Substitutions in a nanobody designed against a Pectobacterium ester cyclase

The target was an ester cyclase from Pectobacterium, or possibly one domain of it. The site lay across its β-strands and adjoining loops, where aliphatic and aromatic side chains sat among charged ones.

Target sequence: MNDNASLAAAFYQAFNANDHAAFDRLLAANWVNHPADPGQPNTPAGFKRAVAHTHAAFEGFHIDIEAVVAENDLVVCRIAMRGRHVGDFDRWKASGQQVRFSGMDMHRIEGGRISETWHFENFDGLKTEETA

Starting design, a nanobody (VHH) of 119 residues: EVQLVESGGGLVKPGGSLRLSCAASGFTVSDYWMFWFRQAPGKEREFVSAIYTDGSTYYADSVKGRFTISRDNAKNSLYLQMNSLRAEDTAVYYCVTVVLEGSKYYIYWGQGTLVTVSS

Structure prediction before any mutation:
Amino acid sequence: MNDNASLAAAFYQAFNANDHAAFDRLLAANWVNHPADPGQPNTPAGFKRAVAHTHAAFEGFHIDIEAVVAENDLVVCRIAMRGRHVGDFDRWKASGQQVRFSGMDMHRIEGGRISETWHFENFDGLKTEETA
Amino acid sequence: EVQLVESGGGLVKPGGSLRLSCAASGFTVSDYWMFWFRQAPGKEREFVSAIYTDGSTYYADSVKGRFTISRDNAKNSLYLQMNSLRAEDTAVYYCVTVVLEGSKYYIYWGQGTLVTVSS
Repeated sequence: MNDNASLAAAFYQAFNANDHAAFDRLLAANWVNHPADPGQPNTPAGFKRAVAHTHAAFEGFHIDIEAVVAENDLVVCRIAMRGRHVGDFDRWKASGQQVRFSGMDMHRIEGGRISETWHFENFDGLKTEETA
Repeated sequence: EVQLVESGGGLVKPGGSLRLSCAASGFTVSDYWMFWFRQAPGKEREFVSAIYTDGSTYYADSVKGRFTISRDNAKNSLYLQMNSLRAEDTAVYYCVTVVLEGSKYYIYWGQGTLVTVSS
């Protein structure tokens, strides 16, 4: 079993559950995000606030893992995020619509914890006809 | 077949500049994340810089303001402009990408190019 791929899966389970205590076990204390989440410091505490904001903005928020590769200390995940857009999120106003958007994360694992994350999201699924 | 070939490494004095190149084949550089990583002797590999598909760029704190990542889509190449070089920048520099082929991701590493910063 690849423990690094399992640790990445646990990260998304914690995200889906809004389980802040799980992130204390999953993230290194010096964890850094590329980039930091909007409006938050680049720290585990800032990330946990971003997770909470995500759940507030999207009713029934859920991340599905669509593809994974784990090689050495790197794990890359393609993810799909879904929920009802009920609160403002960064620059996107709540539409009231069920939305789906995609992303890719790469996590570096050190000492059984995630120490760095690179992430990119495609937010086209949040656009409305009036903003297109 | 995906290939990444780095060049441009060499010996340079502190405060000097160097430009690394990475010639890519088997994929289009603008379609995927492109990274520079480096590994100093006796140390773990470390992130240096990334350019994402939308052109946004990210840097390790240790190189911010000194290094610039860029790409040239016509030449299918990635670059790292390294200015104000320091002894701690001495490392083998690697071009890295993550390519999705079908339903699977593959992580590709170049052979590396050595940068030595010494007085």

All structures and outcomes here came from computational predictions of the interface, and none was measured. Numbering is sequential along each chain and follows no antibody scheme. Every substitution was made in the binder, and each trial was built on and compared with the best design so far, the incumbent.

1. W33Y and V98I were tried together. W33, in CDR1, lay against target M104, D105, W118, H119 and F120, while V98, in CDR3, touched target V76. When introduced into this binder, the pair was predicted to impair binding severely. The variant could not be placed reliably on the target. Tyrosine may have covered too little of the surface under the indole, or isoleucine may have crowded its neighbours, but the effects could not be separated.

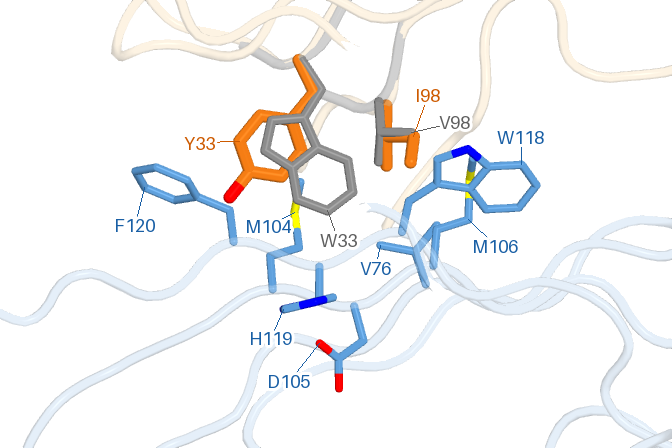
W33Y and V98I laid onto the incumbent's pose near target V76, M104, W118 and F120, with old side chains gray, new ones orange and target residues blue. Throughout, dashed lines are the polar contacts of just the one model drawn; the discussion ignores those that don't recur across predictions.

2. Y52D and Y59F both fell in CDR2. Y52 hydrogen-bonded to the target backbone at H34 and H119 and rested against H119 and F120, whereas Y59 only grazed target H34. The variant showed greatly reduced predicted binding. No dependable binding mode emerged. I suspected Y52D, which put a short, charged side chain in place of a well-engaged ring, although neither substitution was tested alone.

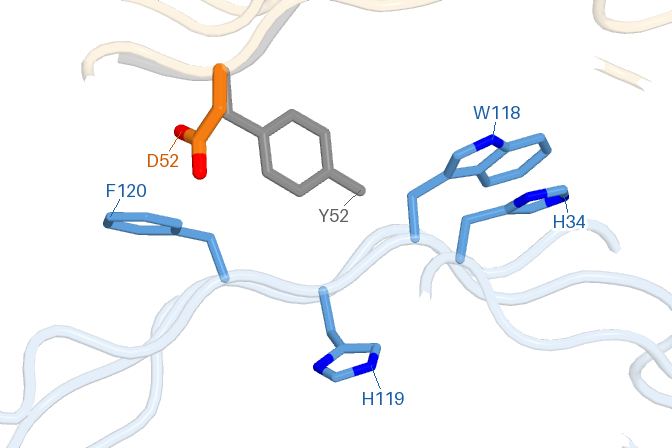
Y52D superimposed on the incumbent's pose, with target H34, W118, H119 and F120.

3. Y58S removed a CDR2 ring that leaned on P35, in a target loop. According to the structural model, it decreased binding sharply. The binder's position became uncertain. Aromatic rings stack well against proline, and serine was probably too small and polar to replace that contact.

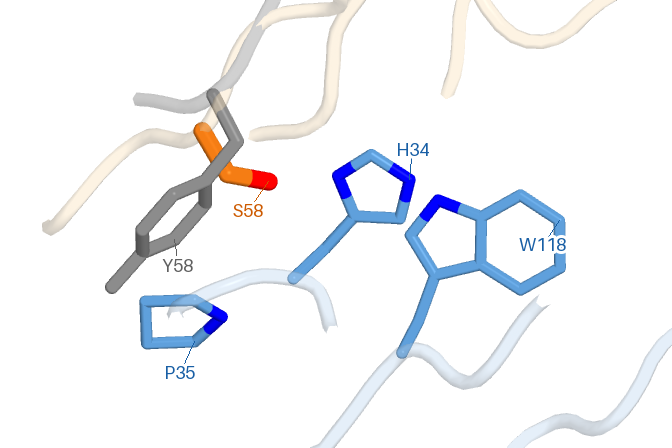
Y58S beside target H34, P35 and W118.

4. I107Q altered a CDR3 residue that nestled among target V69, E71 and V76. The variant's predicted affinity came out far behind the incumbent's. There was no trustworthy complex to inspect, but a polar amide would be expected to make a poor partner for the target's valines.

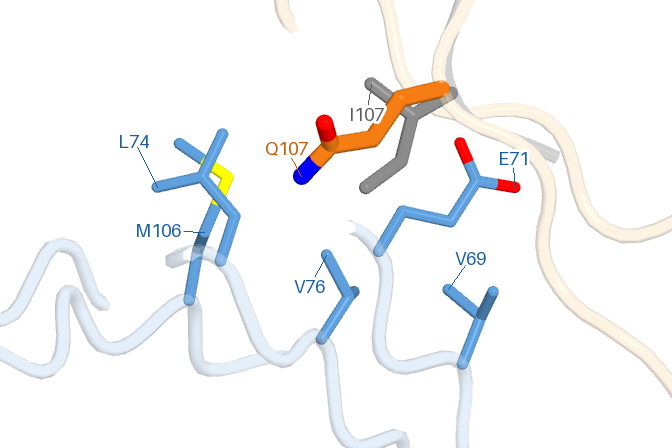
I107Q laid onto the incumbent's pose, among target V69, E71, L74 and V76.

5. Y52L put an aliphatic side chain where the CDR2 tyrosine had met target H34, H119 and F120. For this variant, modelled binding deteriorated badly. The binder had no well-defined placement. Hydrophobicity alone seemed insufficient here, since leucine offers neither a flat ring nor a hydroxyl for the target backbone.

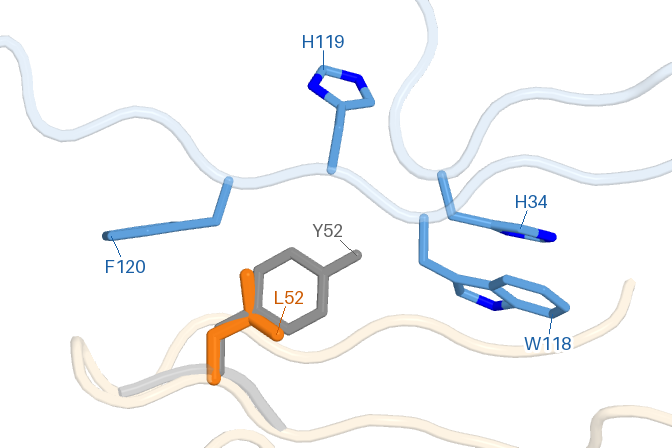
Y52L overlaid on the incumbent's pose, near target H34, H119 and F120.

6. D54L replaced the CDR2 aspartate that sat against target F120. Introducing it was predicted to impair binding greatly. Leucine still touched F120, an apparently reasonable pairing, so the contacts did not explain the loss. Aspartate often stabilizes tight turns, and it may have helped to shape this loop.

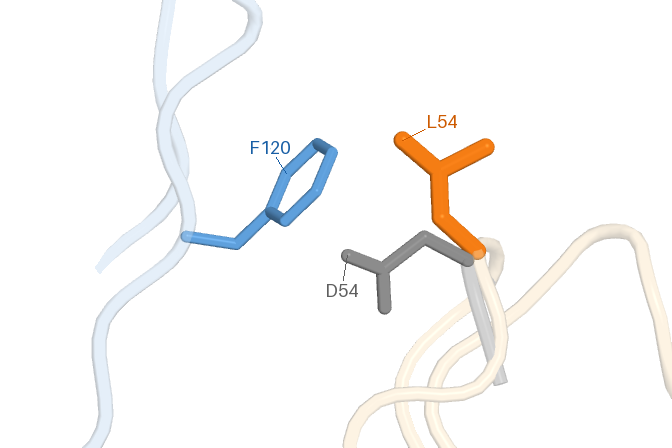
D54L next to target F120.

7. I107H brought an imidazole to the CDR3 position that contacted target V69, E71 and V76. The variant showed much weaker computed binding. Its orientation on the target was unresolved. A flat, polar ring probably fitted the valine surface less well than a branched hydrocarbon did.

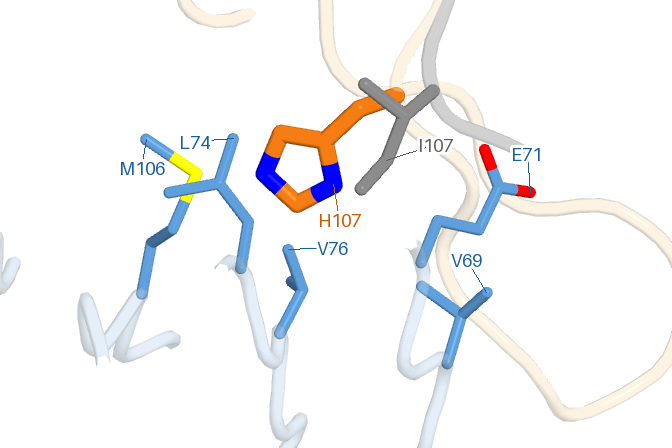
I107H set onto the incumbent's pose, with target V69, E71, L74 and V76.

8. W33F and Y58S shrank both the CDR1 tryptophan over target M104, W118 and their neighbours and the CDR2 tyrosine against target P35. In the structural model, the pair decreased binding drastically. No reliable contacts could be read. Because Y58S alone had already caused a large loss, this trial said little about phenylalanine at position 33, except that it brought no rescue.

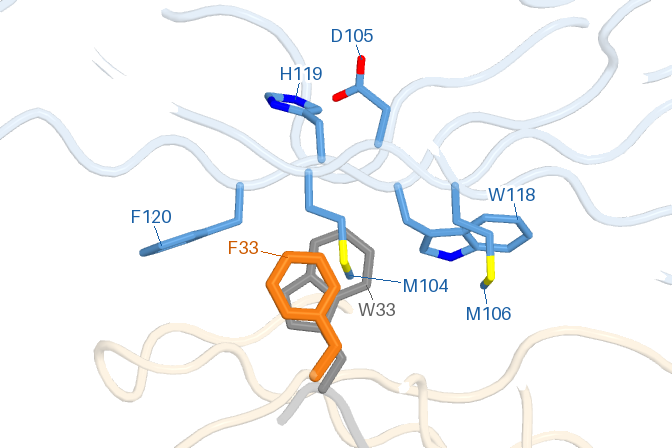
W33F with target M104, D105, M106, W118, H119 and F120.

9. Y52F removed only the hydroxyl from the tyrosine that touched target F120 and bonded to the backbone of H34 and H119. Set against the incumbent, the variant fell far behind in predicted affinity. Even with the ring preserved, the model found no convincing arrangement. This was the clearest indication that the hydroxyl mattered, presumably through hydrogen bonding to the target backbone.

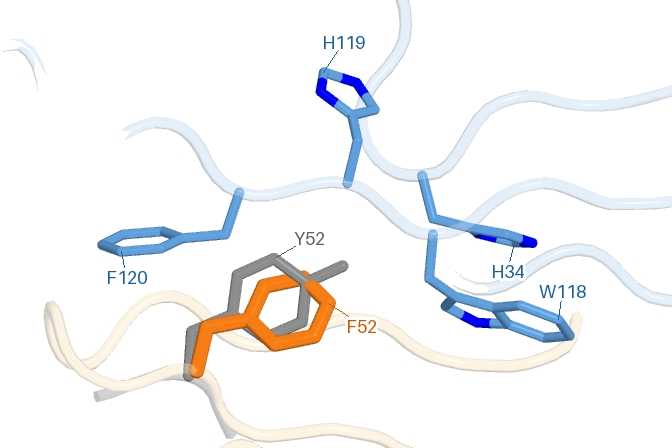
Y52F facing target H34, W118, H119 and F120.

10. I107V trimmed one carbon from the CDR3 side chain lying on target V69, E71 and V76. Binding was predicted to deteriorate steeply. The complex was again poorly defined. Valine kept the branching and the nonpolar character, so, taken with glutamine and histidine, it suggested that the position needed isoleucine's reach and shape as well as its hydrophobicity.

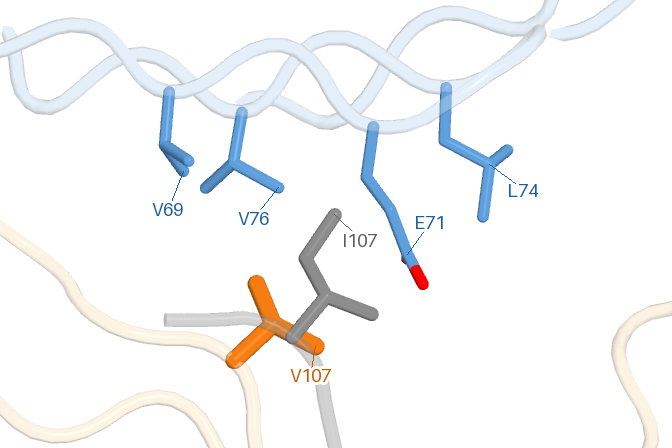
I107V near target V69, E71, L74 and V76.

11. L100Y enlarged a CDR3 residue that only brushed target R78. When introduced into the binder, it improved predicted binding, and the variant became the incumbent. Y100 lay against R78, and binder V98 gained a contact with target M104. A tyrosine ring suits arginine's long chain and flat charged group, and the gain plausibly came from seating this part of the loop more fully on the target.

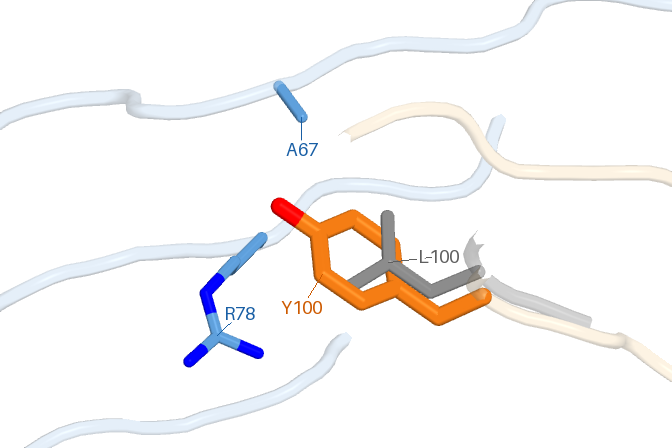
L100Y with target A67 and R78.

12. Y105V cut back a CDR3 tyrosine that, in the new incumbent, touched target A67, V69, V76, C77, R78 and M104 and hydrogen-bonded to the backbone of R78. The variant showed improved modelled binding, and Y105V was carried forward with L100Y. Valine kept only A67, V69 and V76, and binder V98 lost M104. However, binder Y100 now reached target M104, W33 reached target M106, and framework W109 reached target L74. The compact side chain probably matched the small aliphatic patch and let its neighbours settle closer, outweighing the lost hydrogen bond.

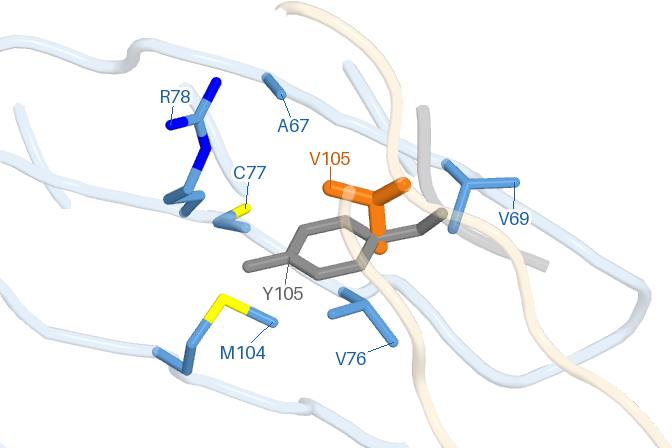
Y105V among target A67, V69, V76, C77, R78 and M104.

13. T53M and S103R changed peripheral residues: T53, in CDR2, scarcely met target F120, and S103, in CDR3, skimmed target E66 and A67. According to the model, the pair increased binding, and both joined the incumbent. M53 rested against F120, R103 remained marginal, and binder Y52 lost its hydrogen bond to target H119. Methionine adapts well to aromatic faces, while arginine might have felt a distant attraction to E66, though no salt bridge appeared. Neither could be credited separately.

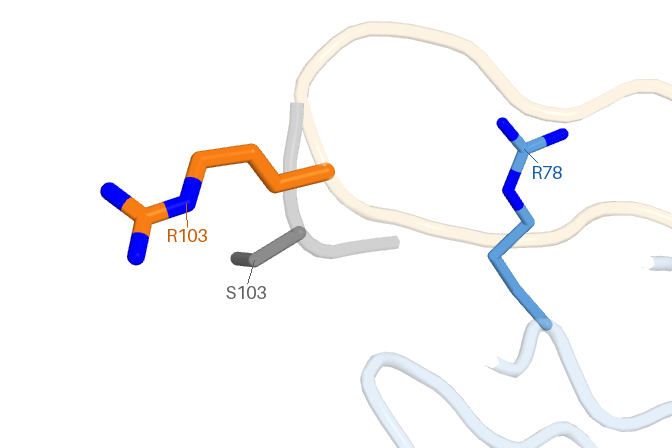
S103R shown with target R78.

14. Y52F was combined with V98L. By then Y52 bonded to the backbone of target H34 and touched F120, while V98 contacted target V76. The variant's computed affinity came out far below the incumbent's. F52 kept F120 but lost the hydrogen bond, and L98 touched both V76 and M104. Elsewhere, binder W33 lost target M106 and binder V105 lost target A67. Given trial 9, the missing hydroxyl could have accounted for the drop, leaving the effect of V98L unknown.

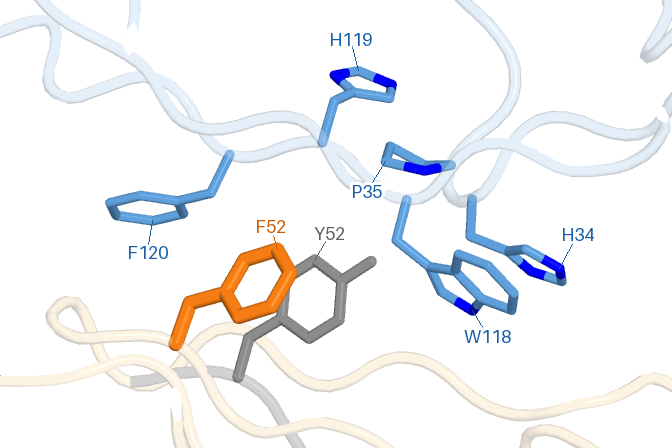
Y52F alongside target H34, P35, W118, H119 and F120.

15. D54V placed a β-branched residue at the CDR2 position adjoining target F120. For this variant, predicted binding worsened greatly. Valine made no consistent contact with the target. Since leucine had kept the F120 contact and also fared poorly, I inferred that aspartate contributed through loop geometry or solvation more than through packing.

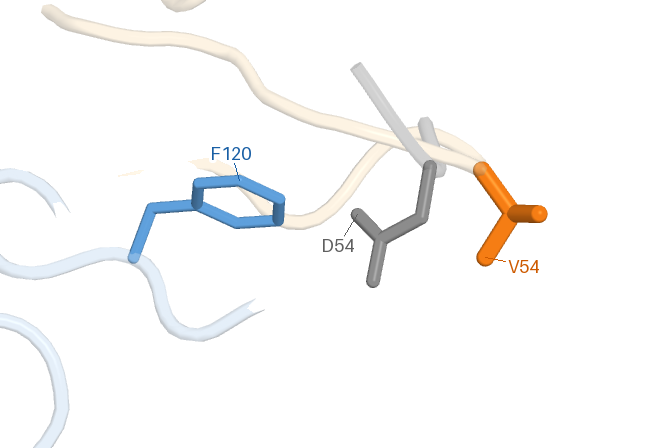
D54V and target F120.

16. Y52T and D54V replaced CDR2 residues that both touched target F120, with Y52 also bonded to the backbone of H34. Introduced together, they were predicted to impair binding severely. The variant could not be positioned with any certainty. Threonine's hydroxyl probably lay too close to the main chain to stand in for tyrosine's, but D54V had been damaging enough alone.

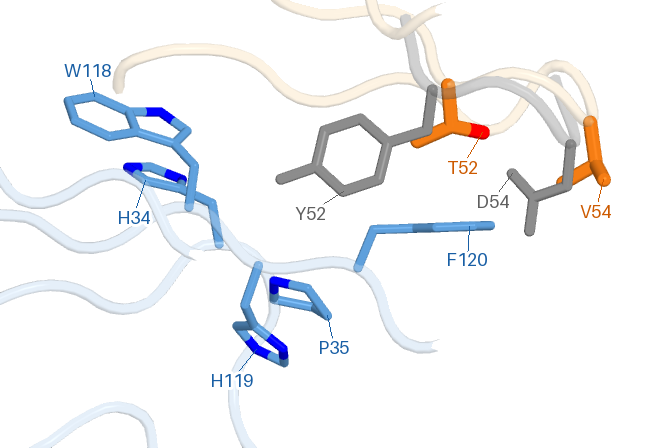
Y52T and D54V laid onto the incumbent's pose, near target H34, P35, H119 and F120.

17. Y100P exchanged the CDR3 ring lying against target R78 and M104 for proline. The variant showed essentially unchanged predicted binding, and the incumbent kept Y100. Proline held M104 and gave up R78, but the backbone of binder G102 now hydrogen-bonded to R78, and binder Y52 regained its bond to the backbone of target H119. An aromatic ring was therefore dispensable in this background, apparently because the loop could engage R78 another way.

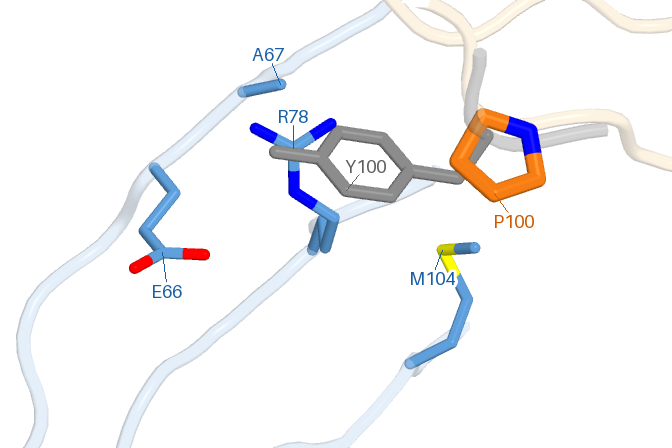
Y100P with target E66, A67, R78 and M104.

18. W33D and D54E changed the CDR1 tryptophan covering target M104, D105, M106, W118 and H119 and lengthened the CDR2 aspartate beside target F120. According to the structural model, they decreased binding markedly. No credible complex remained. Replacing a broad indole with a carboxylate, on a largely nonpolar surface and near target D105, seemed the likelier cause of so large a loss, although a contribution from D54E could not be excluded.

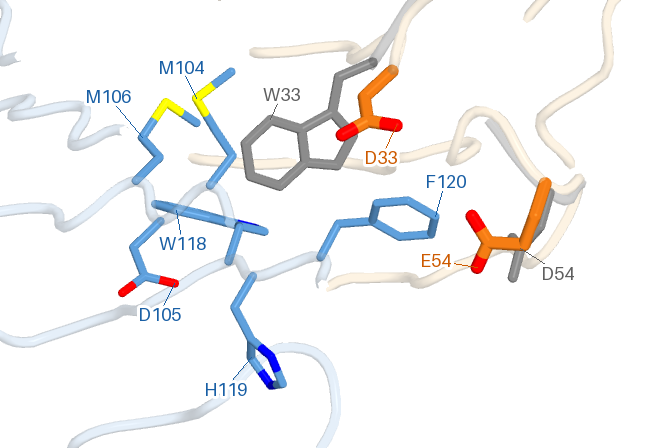
W33D and D54E superimposed on the incumbent's pose, with target M104, D105, M106, W118, H119 and F120.

The best design overall was the variant from trial 13, carrying T53M, L100Y, S103R and Y105V. It ranked far above the start in predicted binding, and its interface was modelled with confidence.

Final sequence: EVQLVESGGGLVKPGGSLRLSCAASGFTVSDYWMFWFRQAPGKEREFVSAIYMDGSTYYADSVKGRFTISRDNAKNSLYLQMNSLRAEDTAVYYCVTVVYEGRKVYIYWGQGTLVTVSS

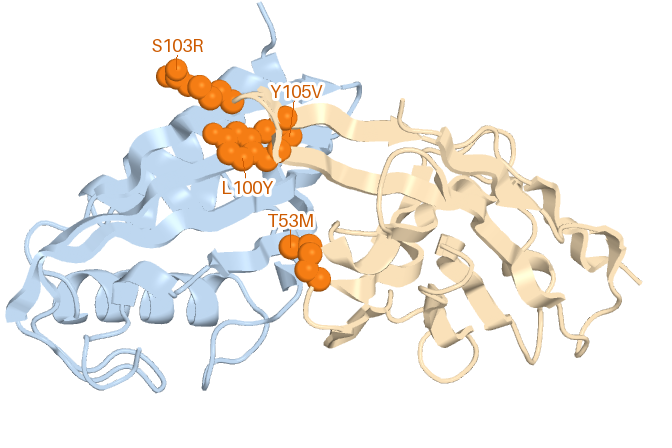
The whole final complex, with the target pale blue, the binder pale orange and the side chains that differ from the start as orange spheres.

Against this target, the predictions favored a binder that covered the region around target M104, M106 and W118 with aromatic side chains. Binder W33 did this together with F35, F37 and F47. Those phenylalanines were never varied, and W33 was changed only in double substitutions, all of which fared badly. In CDR2, the predictions favored tyrosine at 52, with its hydroxyl available to the backbone of target H34, tyrosine at 58 against target P35, and aspartate over leucine or valine at 54.

In CDR3, the preference was for closely fitting aliphatic residues over target V69 and V76: isoleucine at 107, and valine over tyrosine at 105. Tyrosine and proline served about equally at 100, where the loop met target R78 and M104. Methionine at 53 and arginine at 103 were favored as a pair. The changes to avoid, by these predictions, were removing the hydroxyl at 52 or the ring at 58, making 54 aliphatic, and making 107 shorter or polar. Gains came from building up lightly engaged positions and trimming a bulky one, while the aromatic core stayed intact.